# Designing a minibinder against GINS complex subunit 2

Target, GINS complex subunit 2: MNFSEIEFLAEDEIVEIIPNFSTKKPIELFAGSIGPLEAGLTTKVPLWAAAFLKQRHRCKIIPPEWMNIDSLENLKIKETEDRFLIPLPSVHMFEISQLILQHASNDVPNGDKIKTLLRDIIDIR

Starting binder: QNSEEEEEERRIIRILKRMQRMLVLQILEIMMSGDDDEGSDEKIEGVQERAKELEELLEEIEKEAQ

The predicted pose of the binder on its target:
């Protein structure tokens, strides 16, 4: 499985967005629904949809709860101290964070520091 | 041989999932345009039906792959 295929799987992860437009109907899917979107209100969508909307400047992506300095510094410390691999907050943590930083770095506070922390955690593991 | 069949099945599943995503993104694009007429509603319904049919096919394939 190459990197592109891993990224494809990671894009199914659900993220929160704040759209700047509204829809009247949800998009009905077998496993659930996307929307309805309401301007200014937080909505859960797959990352591939969030990236699509962000690329068109139609939403703000809310970073996952683990994607902050405090959480990543704590993870880095635990990875340094333990000889066992620590379970990640998400199976696709690195892919998700990379995609968010690629498409929506302006929505990530302290994005440069977060990039550095993620790189450090990868190097330790 | 069984490894090659499993790998091809996974490739087919990825193709079908990519097609499903494209259908959903088409719906999102229509909704973002702000059009709220009957022509747009019918177009959305048609694409959504195809997306749902594709999702059902994916479920059957993944169920058999277990």
């Amino acid at each position: 499985m190459n990197f592109s295929e891993i990224e494809f799987l990671a894009e199914d992860e659900i993220v929160e967005i704040i759209p700047n437009f509204s829809t009247k109907k949800p998009i009905e899917l077998f496993a659930g629904s996307i929307g309805p979107l309401e301007a200014g209100l937080t909505t859960k969508v797959p990352l591939w949809a969030a990236a699509f909307l962000k690329q068109r400047h139609r939403c703000k992506i809310i970073p996952p709860e683990w994607m902050n300095i405090d959480s990543l510094e704590n993870l880095k410390i635990k990875e340094t101290e333990d000889r066992f691999l620590i379970p990640l907050p998400s199976v696709h943590m690195f892919e998700i964070s990379q995609l968010i930083l690629q498409h929506a770095s302006n929505d990530v506070p302290n994005g440069d520091k977060i990039k550095t922390l993620l790189r450090d955690i990868i190097d330790i593991r | 041989q069984n490894s090659e069949e499993e790998e091809e099945e996974r490739r087919i599943i990825r193709i079908l999932k990519r097609m499903q995503r494209m259908l959903v993104l088409q719906i999102l694009e229509i909704m973002m345009s702000g059009d709220d007429d009957e022509g747009s509603d019918e177009k959305i319904e048609g694409v959504q039906e195809r997306a749902k049919e594709l999702e059902e096919l994916l479920e059957e394939i993944e169920k058999e792959a277990q």

All structures and outcomes here are computed predictions, and none has been checked in the lab.

## Trial 1: R18K/M32E

R18K/M32E leaves predicted affinity essentially unchanged. Binder Lys18 rests against target Phe8 just as the arginine does. Met32, on the same first helix, contacts target Phe21, Phe52, Leu53 and Arg58. Glutamate gives up Phe52 and Leu53 but forms salt bridges with Arg56 and Arg58, so charge pairing may offset the lost hydrophobic contact. The starting design remains the current lead.

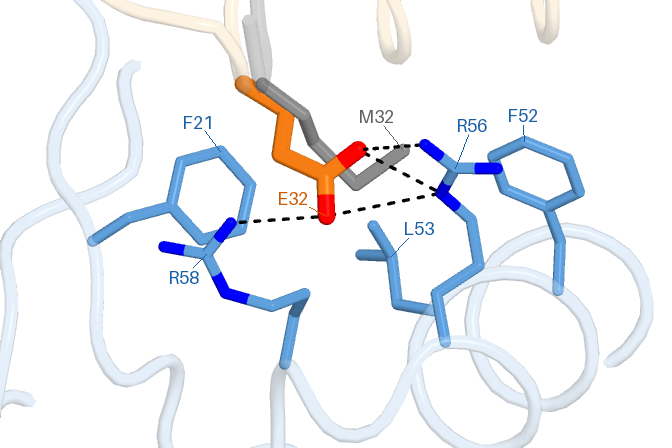
M32E beside target Phe21, Phe52, Leu53, Arg56 and Arg58, with the old side chain gray, the new one orange and target residues blue. Dashes in these pictures mark polar contacts in a single prediction; the text follows the consensus of the predictions, so the two can differ.

## Trial 2: R14L/K17V/R21L/L25V

R14L/K17V/R21L/L25V is predicted to destabilize the complex severely, and no reliable binding mode emerges. In the current lead, binder Arg14, Lys17 and Arg21 surround target Phe8, and Leu25 meets Trp48 and Phe52. Arg14 also pairs with target Glu5, while Arg21 pairs with Glu11 and Asp12 and hydrogen-bonds to the Phe8 backbone. Aliphatic replacements cannot make these polar interactions, a plausible cause, though no single change is isolated. All four are dropped.

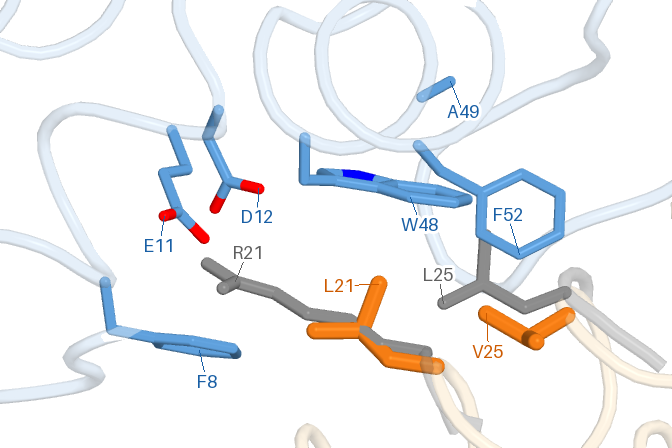
R21L and L25V near target Phe8, Glu11, Asp12, Trp48 and Phe52.

## Trial 3: M32F/E55P

With M32F/E55P, the design ranks far worse and cannot be placed on the target with confidence. Binder Glu55, in the second helix, lies against target Phe30 and hydrogen-bonds to its backbone. Proline cannot make that side-chain bond and tends to kink helices, making it a likely suspect. The effect of phenylalanine at 32 cannot be separated out, and neither change is kept.

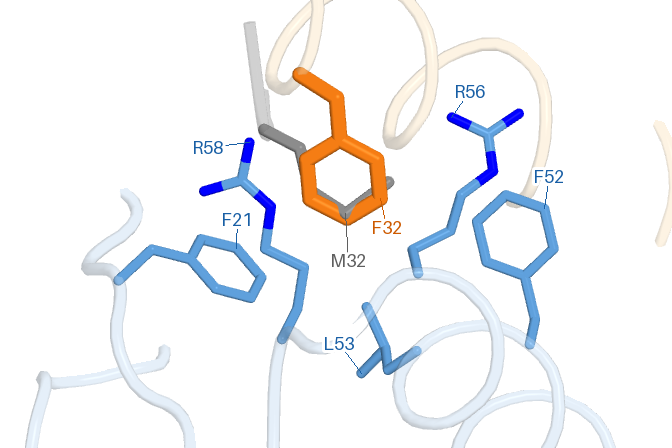
M32F among target Phe21, Phe52, Leu53, Arg56 and Arg58.

## Trial 4: M32A/A51I

M32A/A51I is predicted to boost binding and becomes the current lead. Binder Ala32 retains contact with target Phe21, loses Phe52 and Leu53, and gains a backbone hydrogen bond to Arg58. Ile51, in the second helix, only grazes target Leu29, where alanine has no persistent contact. A smaller residue at 32 may let the helix settle closer, but the contacts do not clearly explain the gain.

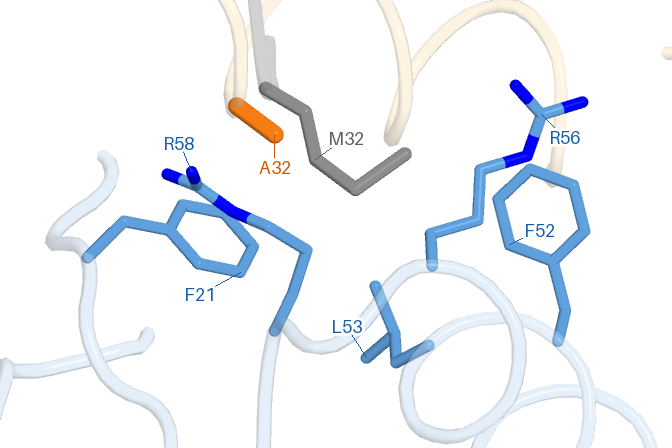
M32A with target Phe21, Phe52, Leu53, Arg56 and Arg58.

## Trial 5: L28H/I51F

Predicted affinity is much lower for L28H/I51F, which has no dependable docked structure. Binder Leu28 sits against target Ile27, a nonpolar neighbor that offers histidine no side-chain hydrogen bond. Phenylalanine at 51 might also crowd target Leu29. Either could be responsible, and both are discarded.

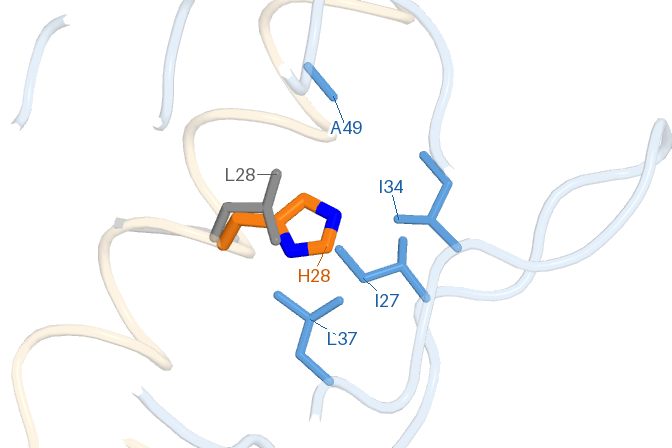
L28H, overlaid on the earlier design's pose, near target Ile27, Ile34, Leu37 and Ala49.

## Trial 6: R21Y/E56Y

R21Y/E56Y ranks far below the current lead, with its placement unresolved. Tyrosine at binder position 21 could in principle lie against target Phe8 and Trp48, but it has no charge to offer Glu11 and Asp12. Binder Glu56, which touches target Phe30, changes too, so the lost salt bridges are only a probable cause. The pair is rejected.

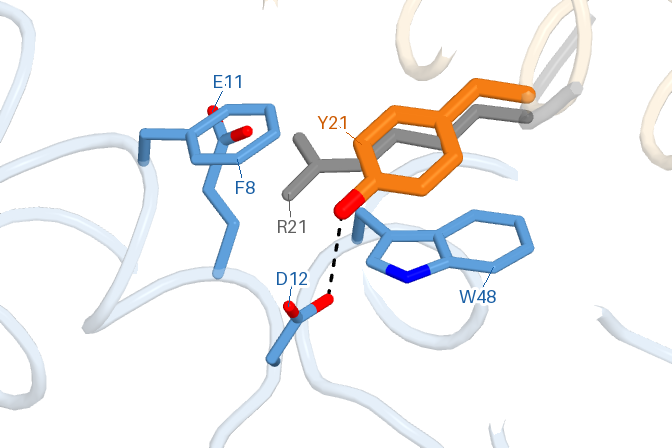
R21Y beside target Phe8, Glu11, Asp12 and Trp48.

## Trial 7: R21N/D36S

R21N/D36S is predicted to diminish binding sharply, again leaving no trustworthy pose. Asparagine lacks the reach and charge of binder Arg21, and serine removes the salt bridge between binder loop residue Asp36 and target Lys24. Arg21 looks increasingly important, although it has only been replaced alongside other changes. The current lead stays.

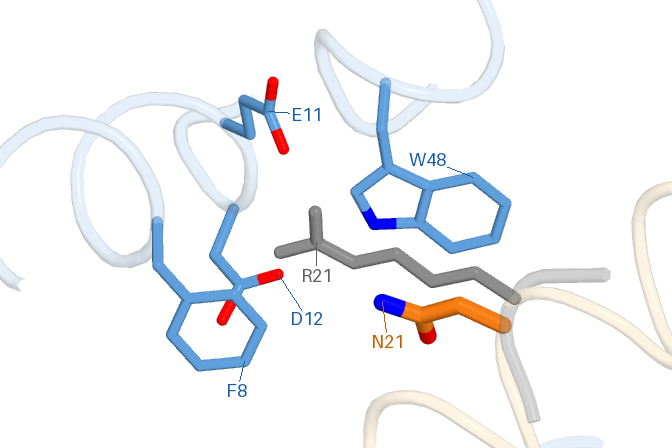
R21N beside target Phe8, Glu11, Asp12 and Trp48.

## Trial 8: E6R/L25H

E6R/L25H is predicted to stabilize the complex, and both changes carry forward. Binder position 6 has no lasting target contact with either side chain. His25 keeps leucine's partners, target Trp48 and Phe52, and its flat ring may suit these aromatics. Nearby, binder Leu28 gains Phe52 and Leu53, and binder Glu29 gains Phe52. This suggests a snugger first helix, though a charge effect from Arg6 cannot be excluded.

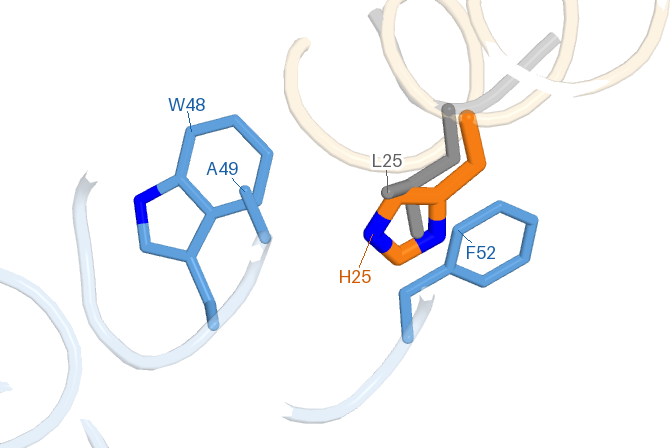
L25H with target Trp48, Ala49 and Phe52.

## Trial 9: R18I/M31W/A32Y/E55D

Predicted affinity is higher with R18I/M31W/A32Y/E55D, which takes over as the current lead. Binder Trp31 keeps methionine's contacts with target Thr23 and Ile27 and adds Lys25. Tyr32 keeps Phe21 and Arg58 and extends to Leu53 and Arg56, without alanine's backbone hydrogen bond. Ile18 still touches target Phe8, and Asp55 preserves the bond to the Phe30 backbone while losing Leu29.

Elsewhere, binder Gln20 picks up target Leu29 and Glu56 picks up Phe30, while binder Glu29 loses Phe52 and a salt bridge to Arg56. Broader coverage by the two aromatic rings is a reasonable explanation, but the gain belongs to the four changes together.

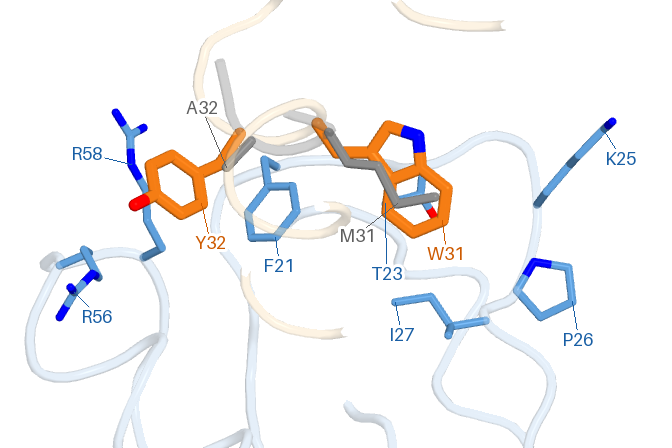
M31W and A32Y among target Phe21, Thr23, Lys25, Ile27, Arg56 and Arg58.

## Trial 10: I13L/K17R

I13L/K17R ranks level with the current lead and is not adopted. Binder position 13 stays off the interface, and Arg17 leans on target Phe8 as lysine does. Both swaps conserve the chemistry, consistent with the neutral result.

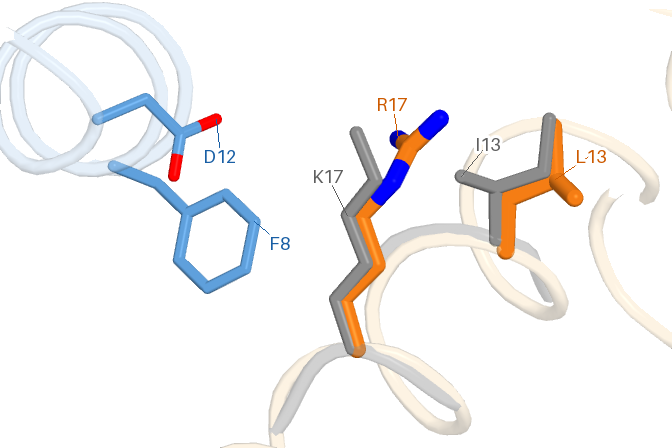
K17R and I13L near target Phe8 and Asp12.

## Trial 11: D55L/E59L

D55L/E59L is predicted to diminish binding greatly and is dropped. Binder Leu55 still touches target Phe30 but cannot hydrogen-bond to its backbone, and Leu59 loses glutamate's contact with that residue. Binder Gln48 lets go of target Glu28, including its backbone hydrogen bond, and Glu56 leaves Phe30. New contacts, from binder Leu58 to Phe30 and a Tyr32 hydrogen bond to target Arg56, do not compensate. The second helix seems to need polar anchoring on this loop.

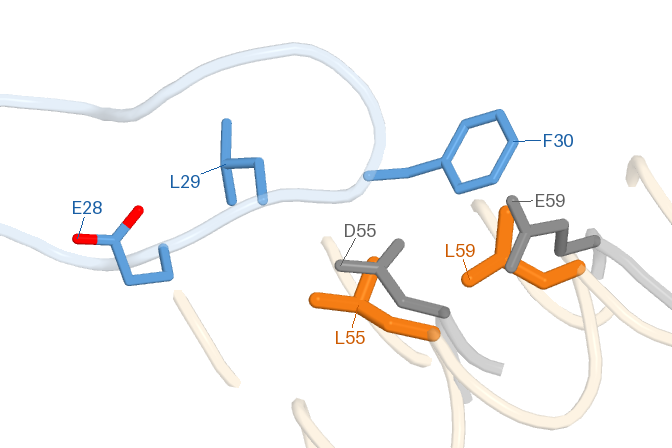
D55L and E59L beside target Glu28, Leu29 and Phe30.

## Trial 12: R14M/E56I

Predicted affinity holds steady with R14M/E56I, so the current lead is retained. Binder Met14 keeps target Phe8 but loses Glu5, and Ile56 touches Phe30 as glutamate does. Neither position appears to depend on its charge.

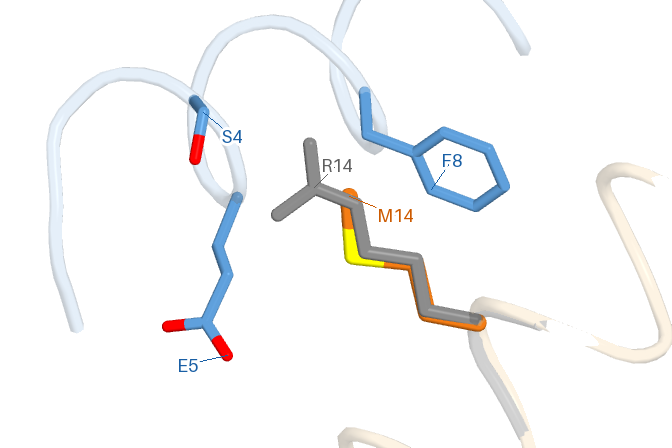
R14M near target Ser4, Glu5 and Phe8.

## Trial 13: E7A/E45D

E7A/E45D has no clear effect on predicted binding and is not kept. Binder position 7 makes no regular target contact. In the second helix, Asp45 forms a salt bridge with target Lys25, which glutamate merely brushes. Such a pair may be worth little if it remains exposed to water.

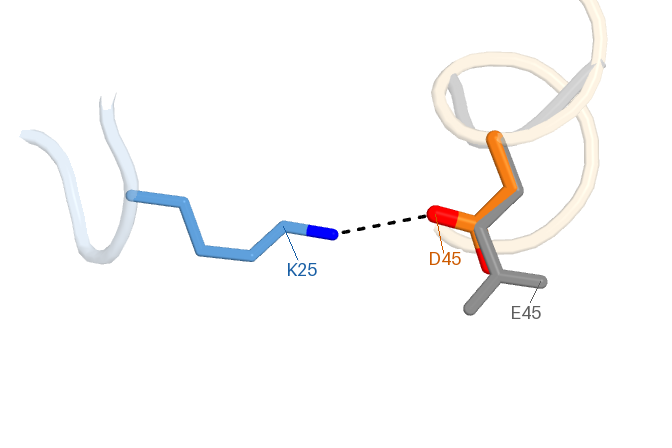
E45D with target Lys25.

## Trial 14: R21Q/D55S

R21Q/D55S ranks worse, and the current lead stands. Binder Gln21 keeps only target Trp48, losing Phe8 and the salt bridges to Glu11 and Asp12. Ser55 preserves the hydrogen bond to the Phe30 backbone, which points toward position 21 as the main cost. However, binder Gln48 also releases target Glu28 and Glu56 leaves Phe30. Added contacts from binder Lys17 to Phe30, and from Val24 and Ile51 to Leu29, fail to cover the losses.

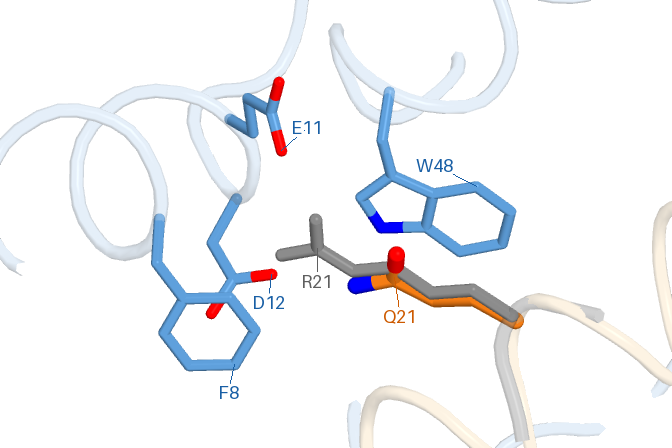
R21Q beside target Phe8, Glu11, Asp12 and Trp48.

## Trial 15: E45D/E59A

The complex is predicted to be about equally stable with E45D/E59A, which is not adopted. Binder Asp45 again pairs with target Lys25, while Ala59 keeps only faint contact with Phe30. This tolerance at 59 hints that position 55 matters more in trial 11.

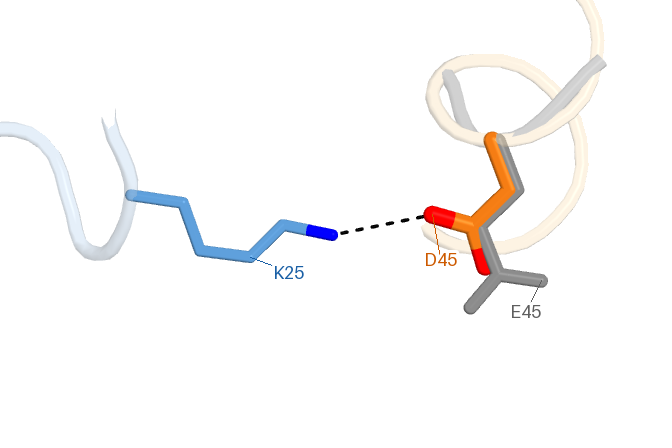
E45D next to target Lys25.

## Trial 16: E42A/E56I

E42A/E56I neither raises nor lowers the ranking appreciably, so the current lead remains. Binder position 42 has no consistent target partner. Ile56 maintains contact with target Phe30, and binder Tyr32 gains a hydrogen bond to target Arg56. As in trial 12, a hydrophobic residue at 56 shows no evident advantage.

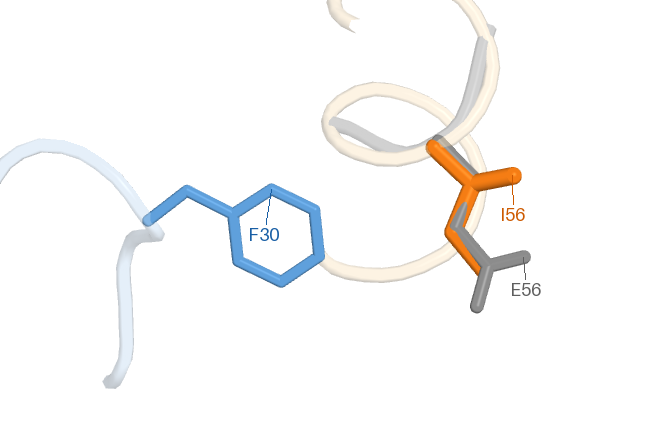
E56I against target Phe30.

## What the predictions favor

The best design comes from trial 9 and carries E6R/R18I/L25H/M31W/A32Y/A51I/E55D. It ranks far better than the start, with a confidently predicted interface.

Final binder: QNSEEREEERRIIRILKIMQRMLVHQILEIWYSGDDDEGSDEKIEGVQERIKELDELLEEIEKEAQ

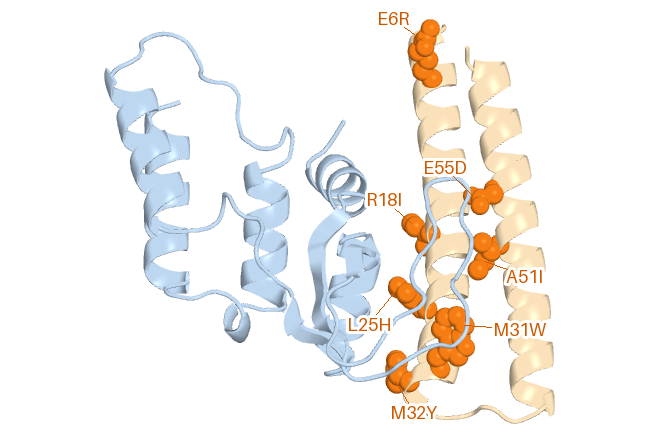
The final complex, with the target pale blue, the binder pale orange and side chains that differ from the start as orange spheres.

On the binder's first helix, the predictions favor arginine at 21, spanning target Phe8 and Trp48 while pairing with Glu11 and Asp12. Positions 14, 17 and 18 flank Phe8 and tolerate several side chains with nonpolar stretches. Binder Val24, Ile27 and Leu28 supply hydrophobic cover for target Ile27, and His25 fits against Trp48 and Phe52. Aromatic Trp31 and Tyr32 belong to the best combination, covering the target's Phe21–Ile27 loop and reaching Arg56 and Arg58.

On the second helix, the predictions favor polar residues that bond to the target backbone: Gln48 to Glu28, and aspartate or glutamate at 55 to Phe30. Extra hydrophobicity at 56 or a salt bridge from 45 brings no clear benefit.

The changes to avoid, each seen only in combination, are replacing binder Arg21, putting proline or leucine at 55, and pairing histidine at 28 with phenylalanine at 51.